Nanobody designs against an actinomycete iron-sulfur cluster assembly accessory protein

Target, the iron-sulfur cluster assembly accessory protein from Actinomycetes: MTDTLTHGLEITEAAKAELRRHIESADLSDLAEGEKLRLRVEVKVGGCAGFQYLPFVLTPELREDDLVKDFDGVEVVVDGMSAPFINGATFDFVDTFQKRSFEIDNPNSQGTCACGSSFN

Starting nanobody, numbered sequentially rather than by an antibody scheme: QVQLVESGGGLVQAGGSLKVSCAASGRTISNYAMAWFRQAPGKEREFVSGINTGGLTKYADSVKGRFTISRDNTKNTVSLQMDSLKPEDTAVYYCAAAKKNYLDLSYEEYYDYWGQGTQVTVSS

Predicted structure:
Amino acid sequence: MTDTLTHGLEITEAAKAELRRHIESADLSDLAEGEKLRLRVEVKVGGCAGFQYLPFVLTPELREDDLVKDFDGVEVVVDGMSAPFINGATFDFVDTFQKRSFEIDNPNSQGTCACGSSFN
Amino acid sequence: QVQLVESGGGLVQAGGSLKVSCAASGRTISNYAMAWFRQAPGKEREFVSGINTGGLTKYADSVKGRFTISRDNTKNTVSLQMDSLKPEDTAVYYCAAAKKNYLDLSYEEYYDYWGQGTQVTVSS
């Protein structure tokens, strides 16, 4: 049974490793006690796929409807509105000679929009 | 609020080196991602290099191996060491700062504060 207090976004081992590298390199001096950096994945309605991803950010911010999932110390937060759009998606890191970027493979989306960002 | 001032631009021969610096005031840059962008005459401004709050760096493909970004939070500066310069590196170089810790440093719309730029000219 799925945990109703979490979201359905998964991350690959490659994404987890790269996210950990980013989190560990970050300057944590401004974080309040008990705060930690999390990857926020958020969508807005629109675009050719019916929704668009907002830029991926590491943030200590939590909102009242946020769902948090922990991947071996790497936490990923998704707000309540975004969660249905990304349920079943996988967050990945692609590192080839042609590109190094984070990407989402989402069965609810039919590919990359012409938004001019590194979203997939 | 942060004010950014670039310096160190100038004329250099192809194959030469130059270091540009960006001094910040108003706030310490320790919590900001920093980047260099450049704009050649008649072209769109493009990403050159970025460095996040923890020192993790990114470079445009055209400058990898030749340019090195660094930050000095105690002096409140970010610098770009440019080696093996080519005429196509001629541009105004801009320093930029972002408040949010974005995973991808290369998009100019992520940056909240910008300097006025410093001219770098590479002669043949």
């Amino acid at each position: 049974m799925t945990d109703t207090l979490t979201h359905g976004l998964e991350i690959t081992e490659a994404a987890k490793a790269e996210l950990r590298r980013h989190i560990e390199s970050a300057d944590l001096s401004d974080l309040a006690e008990g705060e930690k950096l999390r990857l926020r994945v958020e969508v807005k309605v629109g675009g050719c796929a019916g929704f668009q991803y907002l830029p991926f950010v590491l943030t200590p911010e939590l909102r009242e409807d946020d769902l948090v999932k922990d991947f071996d110390g790497v936490e990923v937060v998704v707000d309540g509105m975004s969660a249905p759009f990304i349920n079943g998606a996988t967050f990945d890191f692609v590192d080839t000679f042609q590109k190094r970027s984070f990407e989402i493979d989402n069965p609810n989306s039919q590919g990359t929009c012409a938004c001019g960002s590194s979203f997939n | 609020q942060v004010q950014l001032v670039e310096s160190g631009g100038g004329l250099v021969q192809a194959g030469g080196s130059l270091k540009v610096s960006c001094a910040a005031s108003g706030r310490t840059i320790s919590n900001y991602a920093m980047a260099w962008f450049r704009q050649a005459p008649g072209k769109e401004r493009e990403f050159v290099s970025g460095i996040n709050t923890g020192g993790l760096t990114k470079y445009a493909d055209s400058v990898k191996g030749r340019f090195t970004i660094s930050r000095d939070n105690t002096k409140n500066t970010v610098s770009l060491q440019m080696d093996s310069l080519k005429p196509e590196d001629t541009a105004v170089y801009y320093c930029a700062a972002a408040k949010k810790n974005y995973l991808d440093l290369s998009y100019e719309e992520y940056y909240d504060y910008w300097g006025q730029g410093t001219q770098v000219t590479v002669s043949s």

All structures and binding outcomes described here were predicted by computation, not measured.

For the Y102V mutant, predicted affinity declined sharply from that of the starting design. Tyr102, in the binder's CDR3, had rested against the target's loop residue Pro55, and with valine no reliable complex emerged. Aromatic rings stack well on proline, and the short, branched valine probably could not cover the same surface.

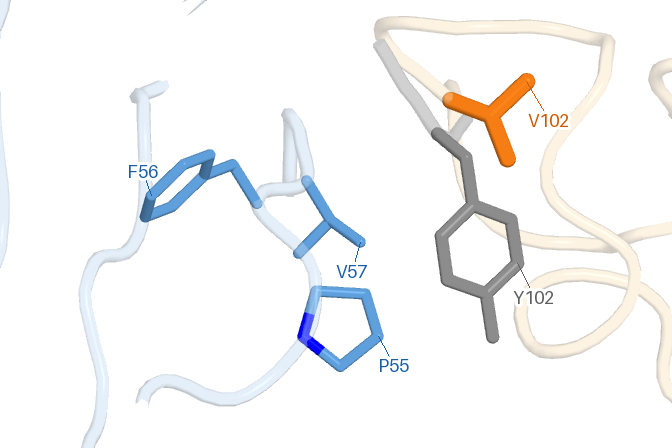
Y102V near the target's Pro55, Phe56 and Val57, with the old side chain in gray, the new one in orange and target residues in blue. Here and below, any dashes link polar atoms that lie close in one sampled model; the discussion ignores those that don't recur across predictions.

Carrying Y110L, the binder was essentially unchanged in predicted binding. Leucine lay against the target's Pro55 as the CDR3 tyrosine had, suggesting that a nonaromatic hydrophobe could serve here. The binder's Tyr102 gained contact with target Val57, while its Gly54 lost a backbone hydrogen bond to target Ser25. The starting design remained the current lead.

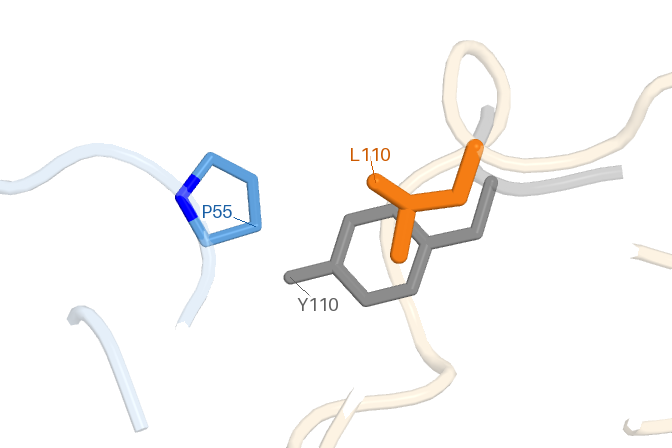
Y110L beside the target's Pro55.

S30D+Y102R was predicted to be far worse and was dropped. The binder's Ser30, in CDR1, had only grazed target Asp27, whereas Tyr102 had covered target Pro55. The mutant had no credible docked structure. A flexible, charged arginine seems a poor substitute for a ring on proline, though the two mutations were not separated.

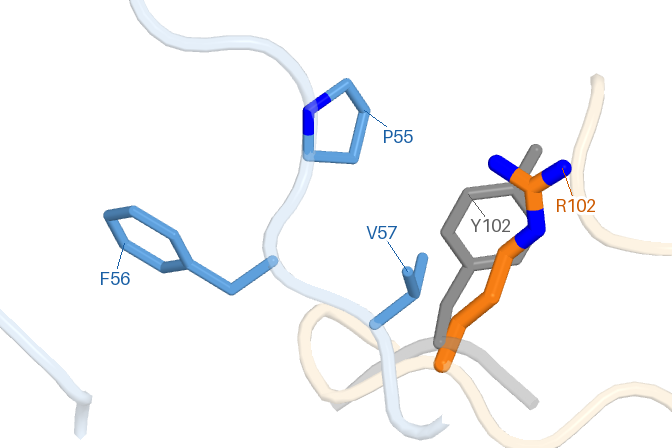
Y102R with the target's Pro55, Phe56 and Val57.

The N31I+N52S mutant showed better predicted binding and became the current lead. In CDR1, Asn31 had touched and hydrogen-bonded to target Asp30, while isoleucine only brushed the target's Asp27, Ser29 and Asp30. In CDR2, Asn52 had hydrogen-bonded to target Ser25, which serine barely reached. The contacts did not explain the gain, and neither mutation could be credited alone.

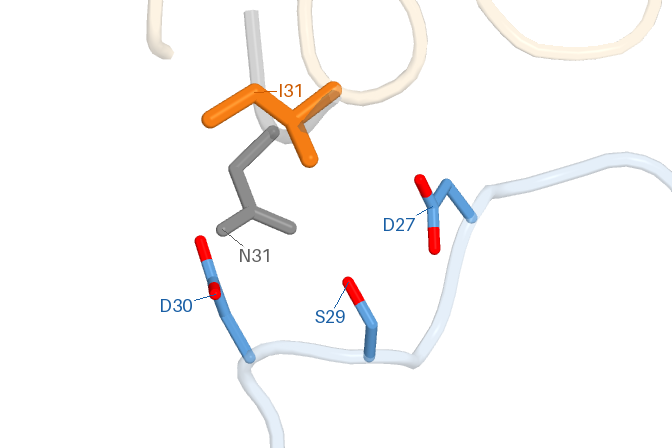
N31I next to the target's Asp27, Ser29 and Asp30.

After L103R, the binder showed a large loss in predicted affinity relative to the current lead. Leu103, in CDR3, had filled a pocket formed by the target's Leu19, His22, Leu39, Phe56, Leu58 and Phe102, and its backbone had hydrogen-bonded to that of Phe56. Arginine gave no dependable pose, probably because burying a charge among these mostly nonpolar side chains is costly.

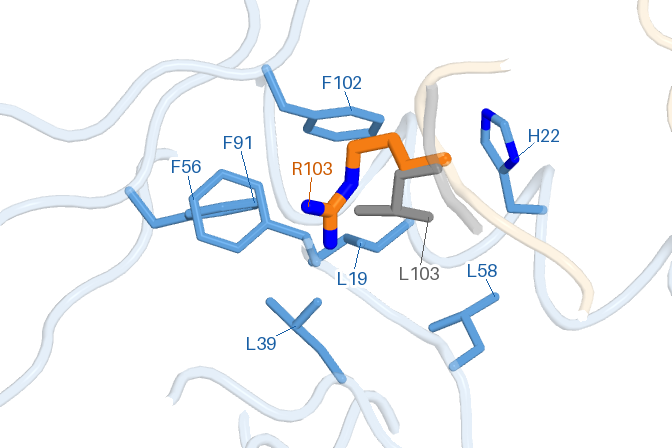
L103R laid onto the earlier design's pose, among the target's Leu19, His22, Leu39, Phe56, Leu58, Phe91 and Phe102.

Engineered into the current lead, G54R+L103S greatly loosened predicted binding, and the complex could not be modelled with confidence. Gly54, in CDR2, had made a backbone hydrogen bond to Ser25 on the target's helix, where arginine may have been too bulky. A small, polar serine at binder position 103 would also leave the hydrophobic pocket largely empty. Either change could have been responsible.

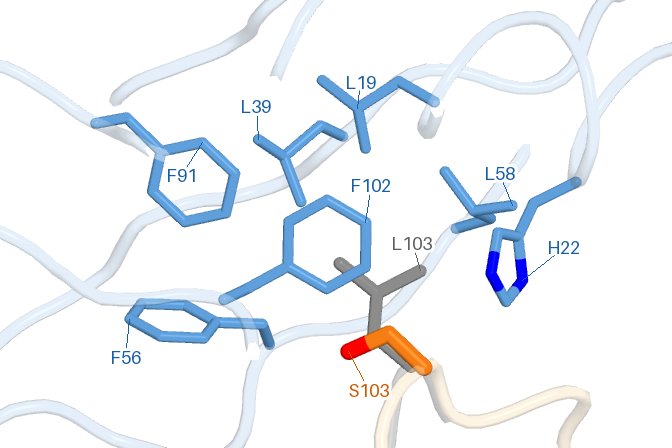
L103S laid onto the earlier design's pose, with the target's Leu19, Phe56, Leu58, Phe102 and neighbors.

For G54R+L103W, predicted affinity fell steeply, again without a trustworthy pose. Tryptophan is hydrophobic but much larger than the binder's Leu103, and may not have fitted the pocket. Because this mutant shared G54R with the previous one, the arginine beside the target helix could equally have accounted for both results.

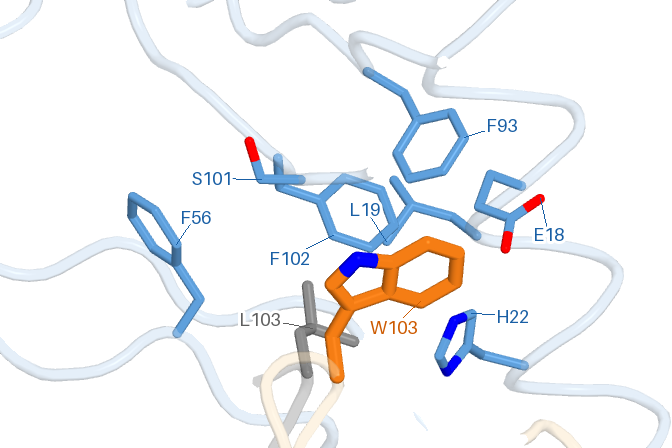
L103W laid onto the earlier design's pose, near the target's Glu18, Leu19, His22, Phe56, Phe93 and Phe102.

Carrying T53Y+Y102F, the binder was severely impaired in predicted binding and found no convincing placement. Thr53, in CDR2, had hydrogen-bonded to the backbone of target Asp27, a short-range contact that tyrosine would struggle to reproduce. Phenylalanine retained the ring that had met target Pro55 and lacked only the hydroxyl. That made T53Y the more obvious suspect, but did not clear Y102F.

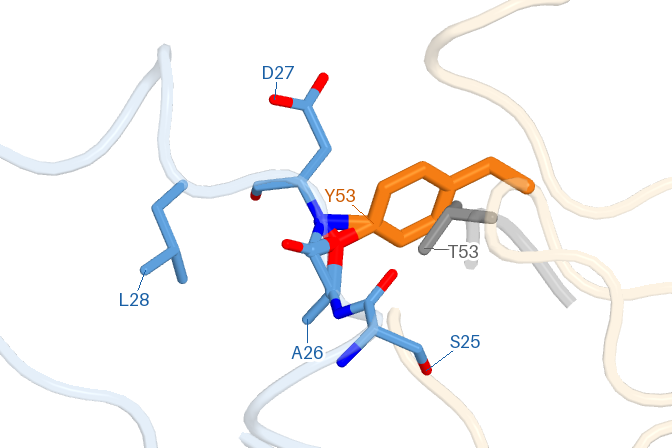
T53Y beside the target's Ser25, Ala26, Asp27 and Leu28.

G54F+Y110R was computed to be much worse, with no reliable complex. Phenylalanine added a bulky ring where the binder's Gly54 had approached target Ser25 backbone to backbone. Arginine put a charge where Tyr110, and leucine before, had lain against target Pro55. Crowding at the helix and loss of nonpolar cover were both plausible causes.

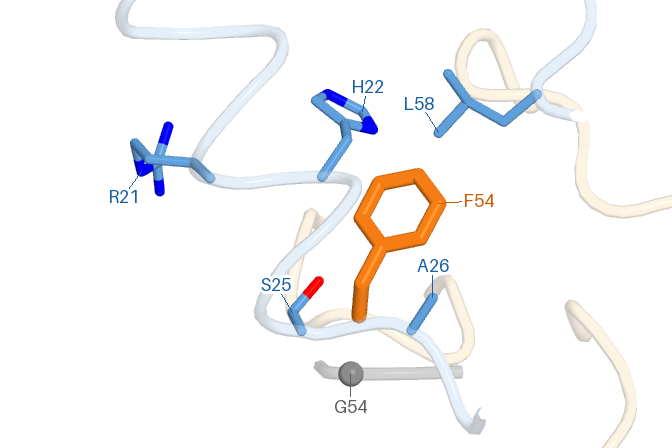
G54F laid onto the earlier design's pose, near the target's Arg21, His22, Ser25, Ala26 and Leu58.

The S30D+G54P mutant showed improved predicted binding and became the current lead. The pose shifted. In place of glycine's backbone bond to target Ser25, Pro54 nestled against the helix residues Arg21, His22 and Ser25, and its backbone hydrogen-bonded to Arg21. The binder's Ser30 had by then been hydrogen-bonded to target Asp27, whereas the new aspartate only skimmed Ser25.

Elsewhere, the binder's Arg27 formed a salt bridge with target Asp27, Ile31 settled against that same aspartate, and Ser52 hydrogen-bonded to target His22. The binder's Thr53 lost its bond to the Asp27 backbone, Leu56 left target Arg21, and Leu103 left His22. Compact, rigid proline may have suited the helix where arginine and phenylalanine were too large, although its effect was not isolated from that of S30D.

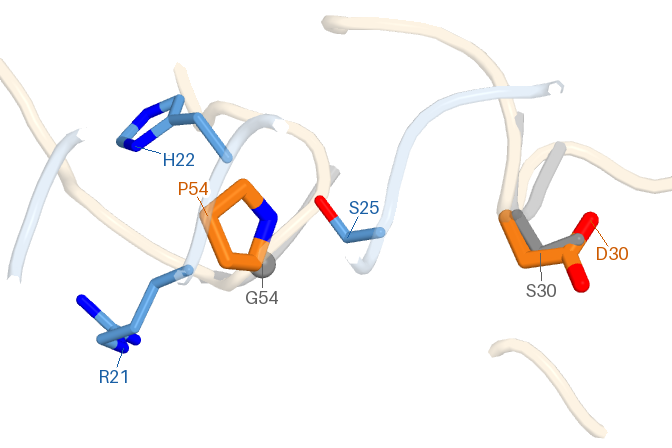
G54P and S30D with the target's Arg21, His22 and Ser25, the old binder laid onto the new pose.

After K58Y, the binder showed a large drop in predicted affinity. Lys58, in CDR2, had touched and hydrogen-bonded to the target's C-terminal Asn120, but tyrosine leaned on target Arg100 instead. The backbone of binder Thr57 gained a hydrogen bond to Arg100, and Leu103 regained target His22. However, the binder's Ser52 and Pro54 lost their hydrogen bonds to the helix, and its Leu56 left His22. The new contacts apparently did not make up for the weakened hold of CDR2 on the helix.

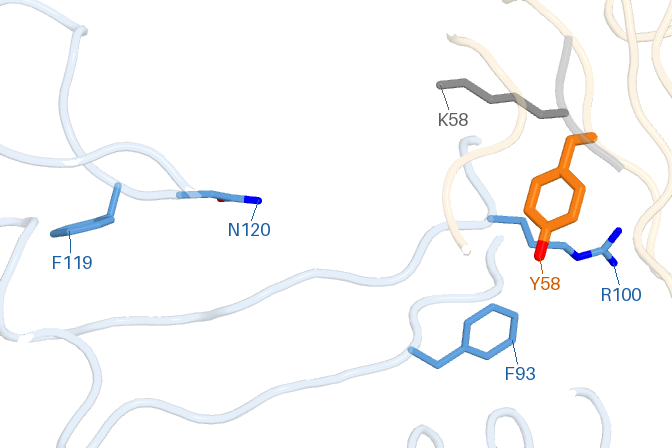
K58Y among the target's Phe93, Arg100, Phe119 and Asn120.

Engineered into the current lead, Y107G tightened predicted binding and was carried forward. Tyr107, in CDR3, had hydrogen-bonded to the backbone of target Ser118 in the starting design, but now merely grazed Phe119. Glycine made no lasting contact with the target. Removing an underused ring may have relieved crowding or let the loop relax, though the contacts offered no direct explanation.

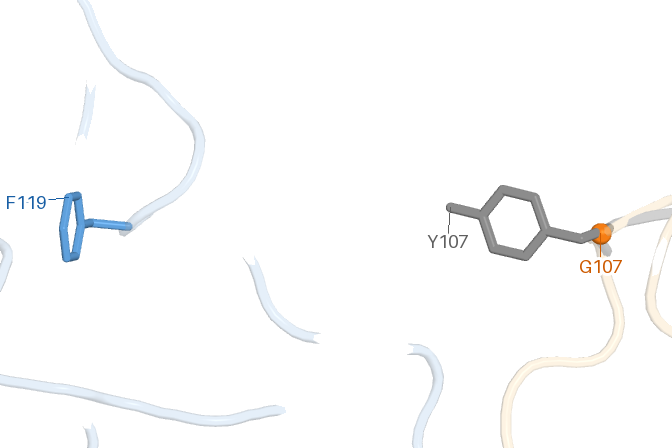
Y107G near the target's Phe119.

For the T57D mutant, predicted affinity declined, and it was not kept. Both threonine and aspartate at this CDR2 position only brushed target Arg100, so the added negative charge won no salt bridge. The binder's Leu103 regained contact with target His22, which left the decline without a clear cause.

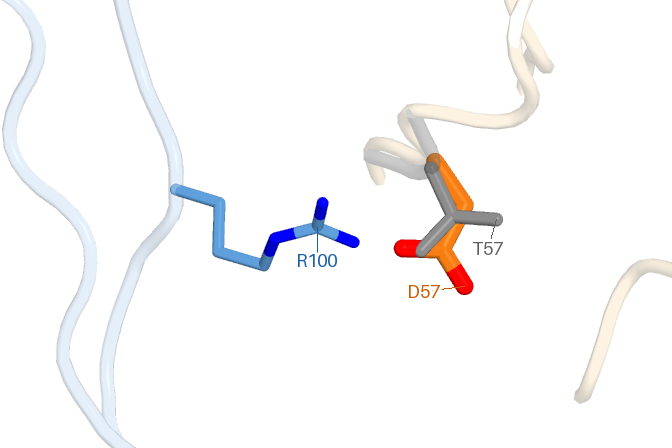
T57D beside the target's Arg100.

Carrying L56F+Y102E, the binder was greatly impaired in predicted binding, and its placement was uncertain. Leu56, in CDR2, had been wedged among the target's His22, Phe93 and Arg100, where phenylalanine may have been too broad. Glutamate replaced the ring covering target Pro55 and Val57 with a charge. The individual effects were unresolved, but every replacement of binder Tyr102 had appeared in a much poorer mutant.

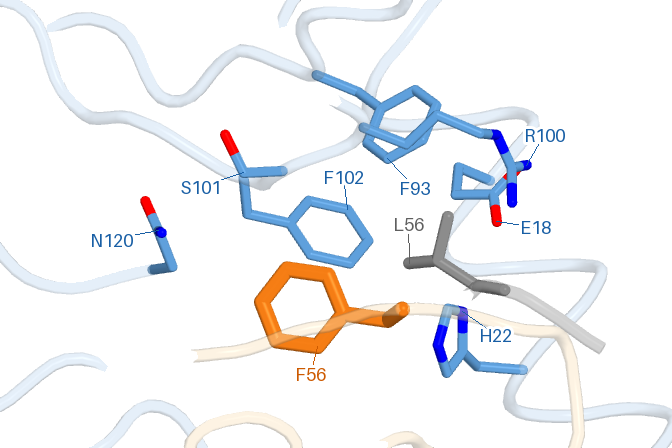
L56F with the target's His22, Phe93, Arg100 and neighboring residues.

L103D+Y110W was predicted to be far worse and yielded no credible complex. The binder's Leu103 had been enclosed by the target's Leu19, Phe56, Leu58, Phe91 and Phe102, a very unfavorable setting for a carboxylate. That seemed the likelier cause, although tryptophan at binder position 110 could also have disturbed the packing on target Pro55.

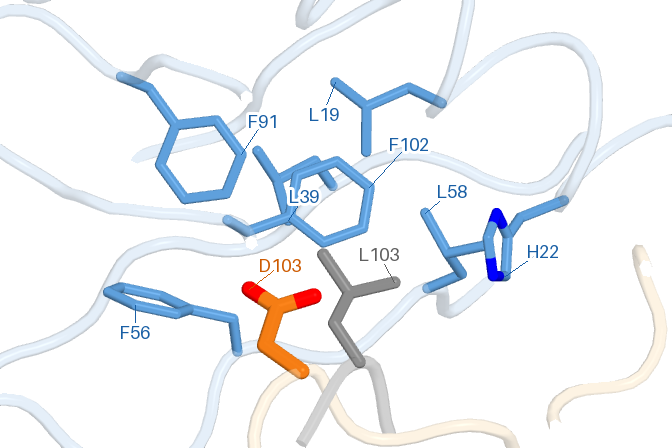
L103D laid onto the earlier design's pose, with the target's Leu19, Phe56, Leu58, Phe91, Phe102 and neighbors.

The S52G+Y110L mutant showed much poorer predicted binding, without a dependable pose. Glycine removed the binder side chain that had touched and hydrogen-bonded to target His22, while leucine replaced the tyrosine on target Pro55. Y110L alone had been neutral, which pointed toward S52G, but that comparison came from the starting design, before the pose shifted.

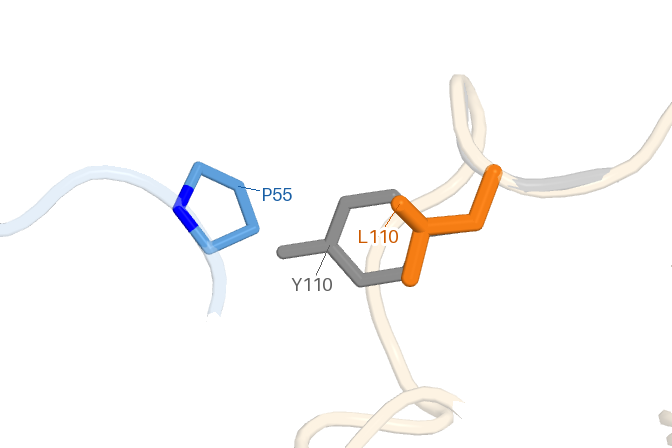
Y110L laid onto the earlier design's pose, next to the target's Pro55.

After S52F+T53L, the binder showed a heavy loss in predicted affinity and docked differently. Its Ser52 and Thr53 had hydrogen-bonded to the target's His22 and Ser25, respectively. Phe52 found no stable partner, while Leu53 lay against the target's His22, Leu58 and Phe102, part of the pocket that Leu103 had used. Swapping two small hydroxyl-bearing residues for larger hydrophobes probably undid the polar fit to the helix.

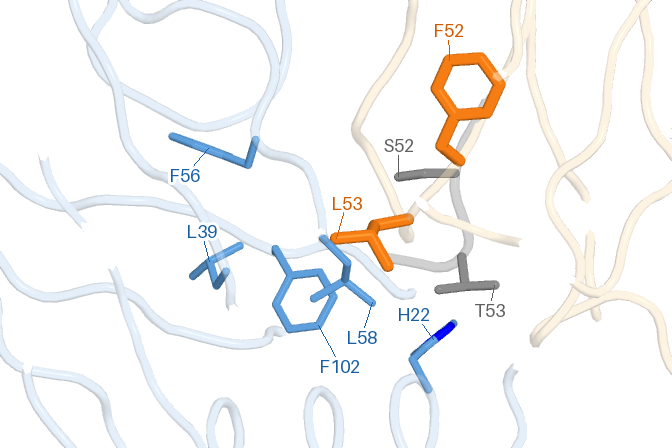
T53L and S52F with the target's His22, Leu39, Phe56, Leu58 and Phe102, the old binder laid onto the new pose.

The best design overall carried S30D+N31I+N52S+G54P+Y107G. It had a confidently modelled interface and was predicted to bind far better than the starting nanobody.

Final sequence: QVQLVESGGGLVQAGGSLKVSCAASGRTIDIYAMAWFRQAPGKEREFVSGISTPGLTKYADSVKGRFTISRDNTKNTVSLQMDSLKPEDTAVYYCAAAKKNYLDLSGEEYYDYWGQGTQVTVSS

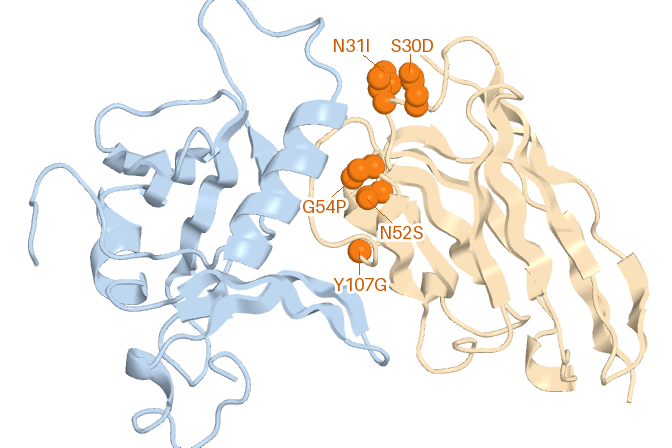
The whole final complex, with the target in pale blue, the binder in pale orange and side chains that differ from the start as orange spheres.

The predictions favored a CDR3 with leucine at position 103, filling the target pocket of Leu19, Phe56, Leu58, Phe91 and Phe102, and with the backbones of Asn101 and Leu103 bonded to the target's Leu58 and Phe56. They favored tyrosine at binder position 102 over target Pro55 and Val57, tyrosine at 110 (or leucine, in the starting design) against Pro55, and glycine over tyrosine at 107.

Along the target helix, they favored compact CDR2 residues: Ser52 and Thr53 hydrogen-bonding to His22 and Ser25, Pro54 against Arg21, His22 and Ser25, and Leu56 between His22, Phe93 and Arg100. The target's acidic loop was met by salt bridges from binder Arg27 to Asp27 and from binder Lys99 to Asp30, though neither was probed by mutation. The predictions argued against charge at binder position 103, replacing Tyr102, aspartate at 57, tyrosine at 58 and, on the evidence of double mutants only, bulky side chains at 52 to 54.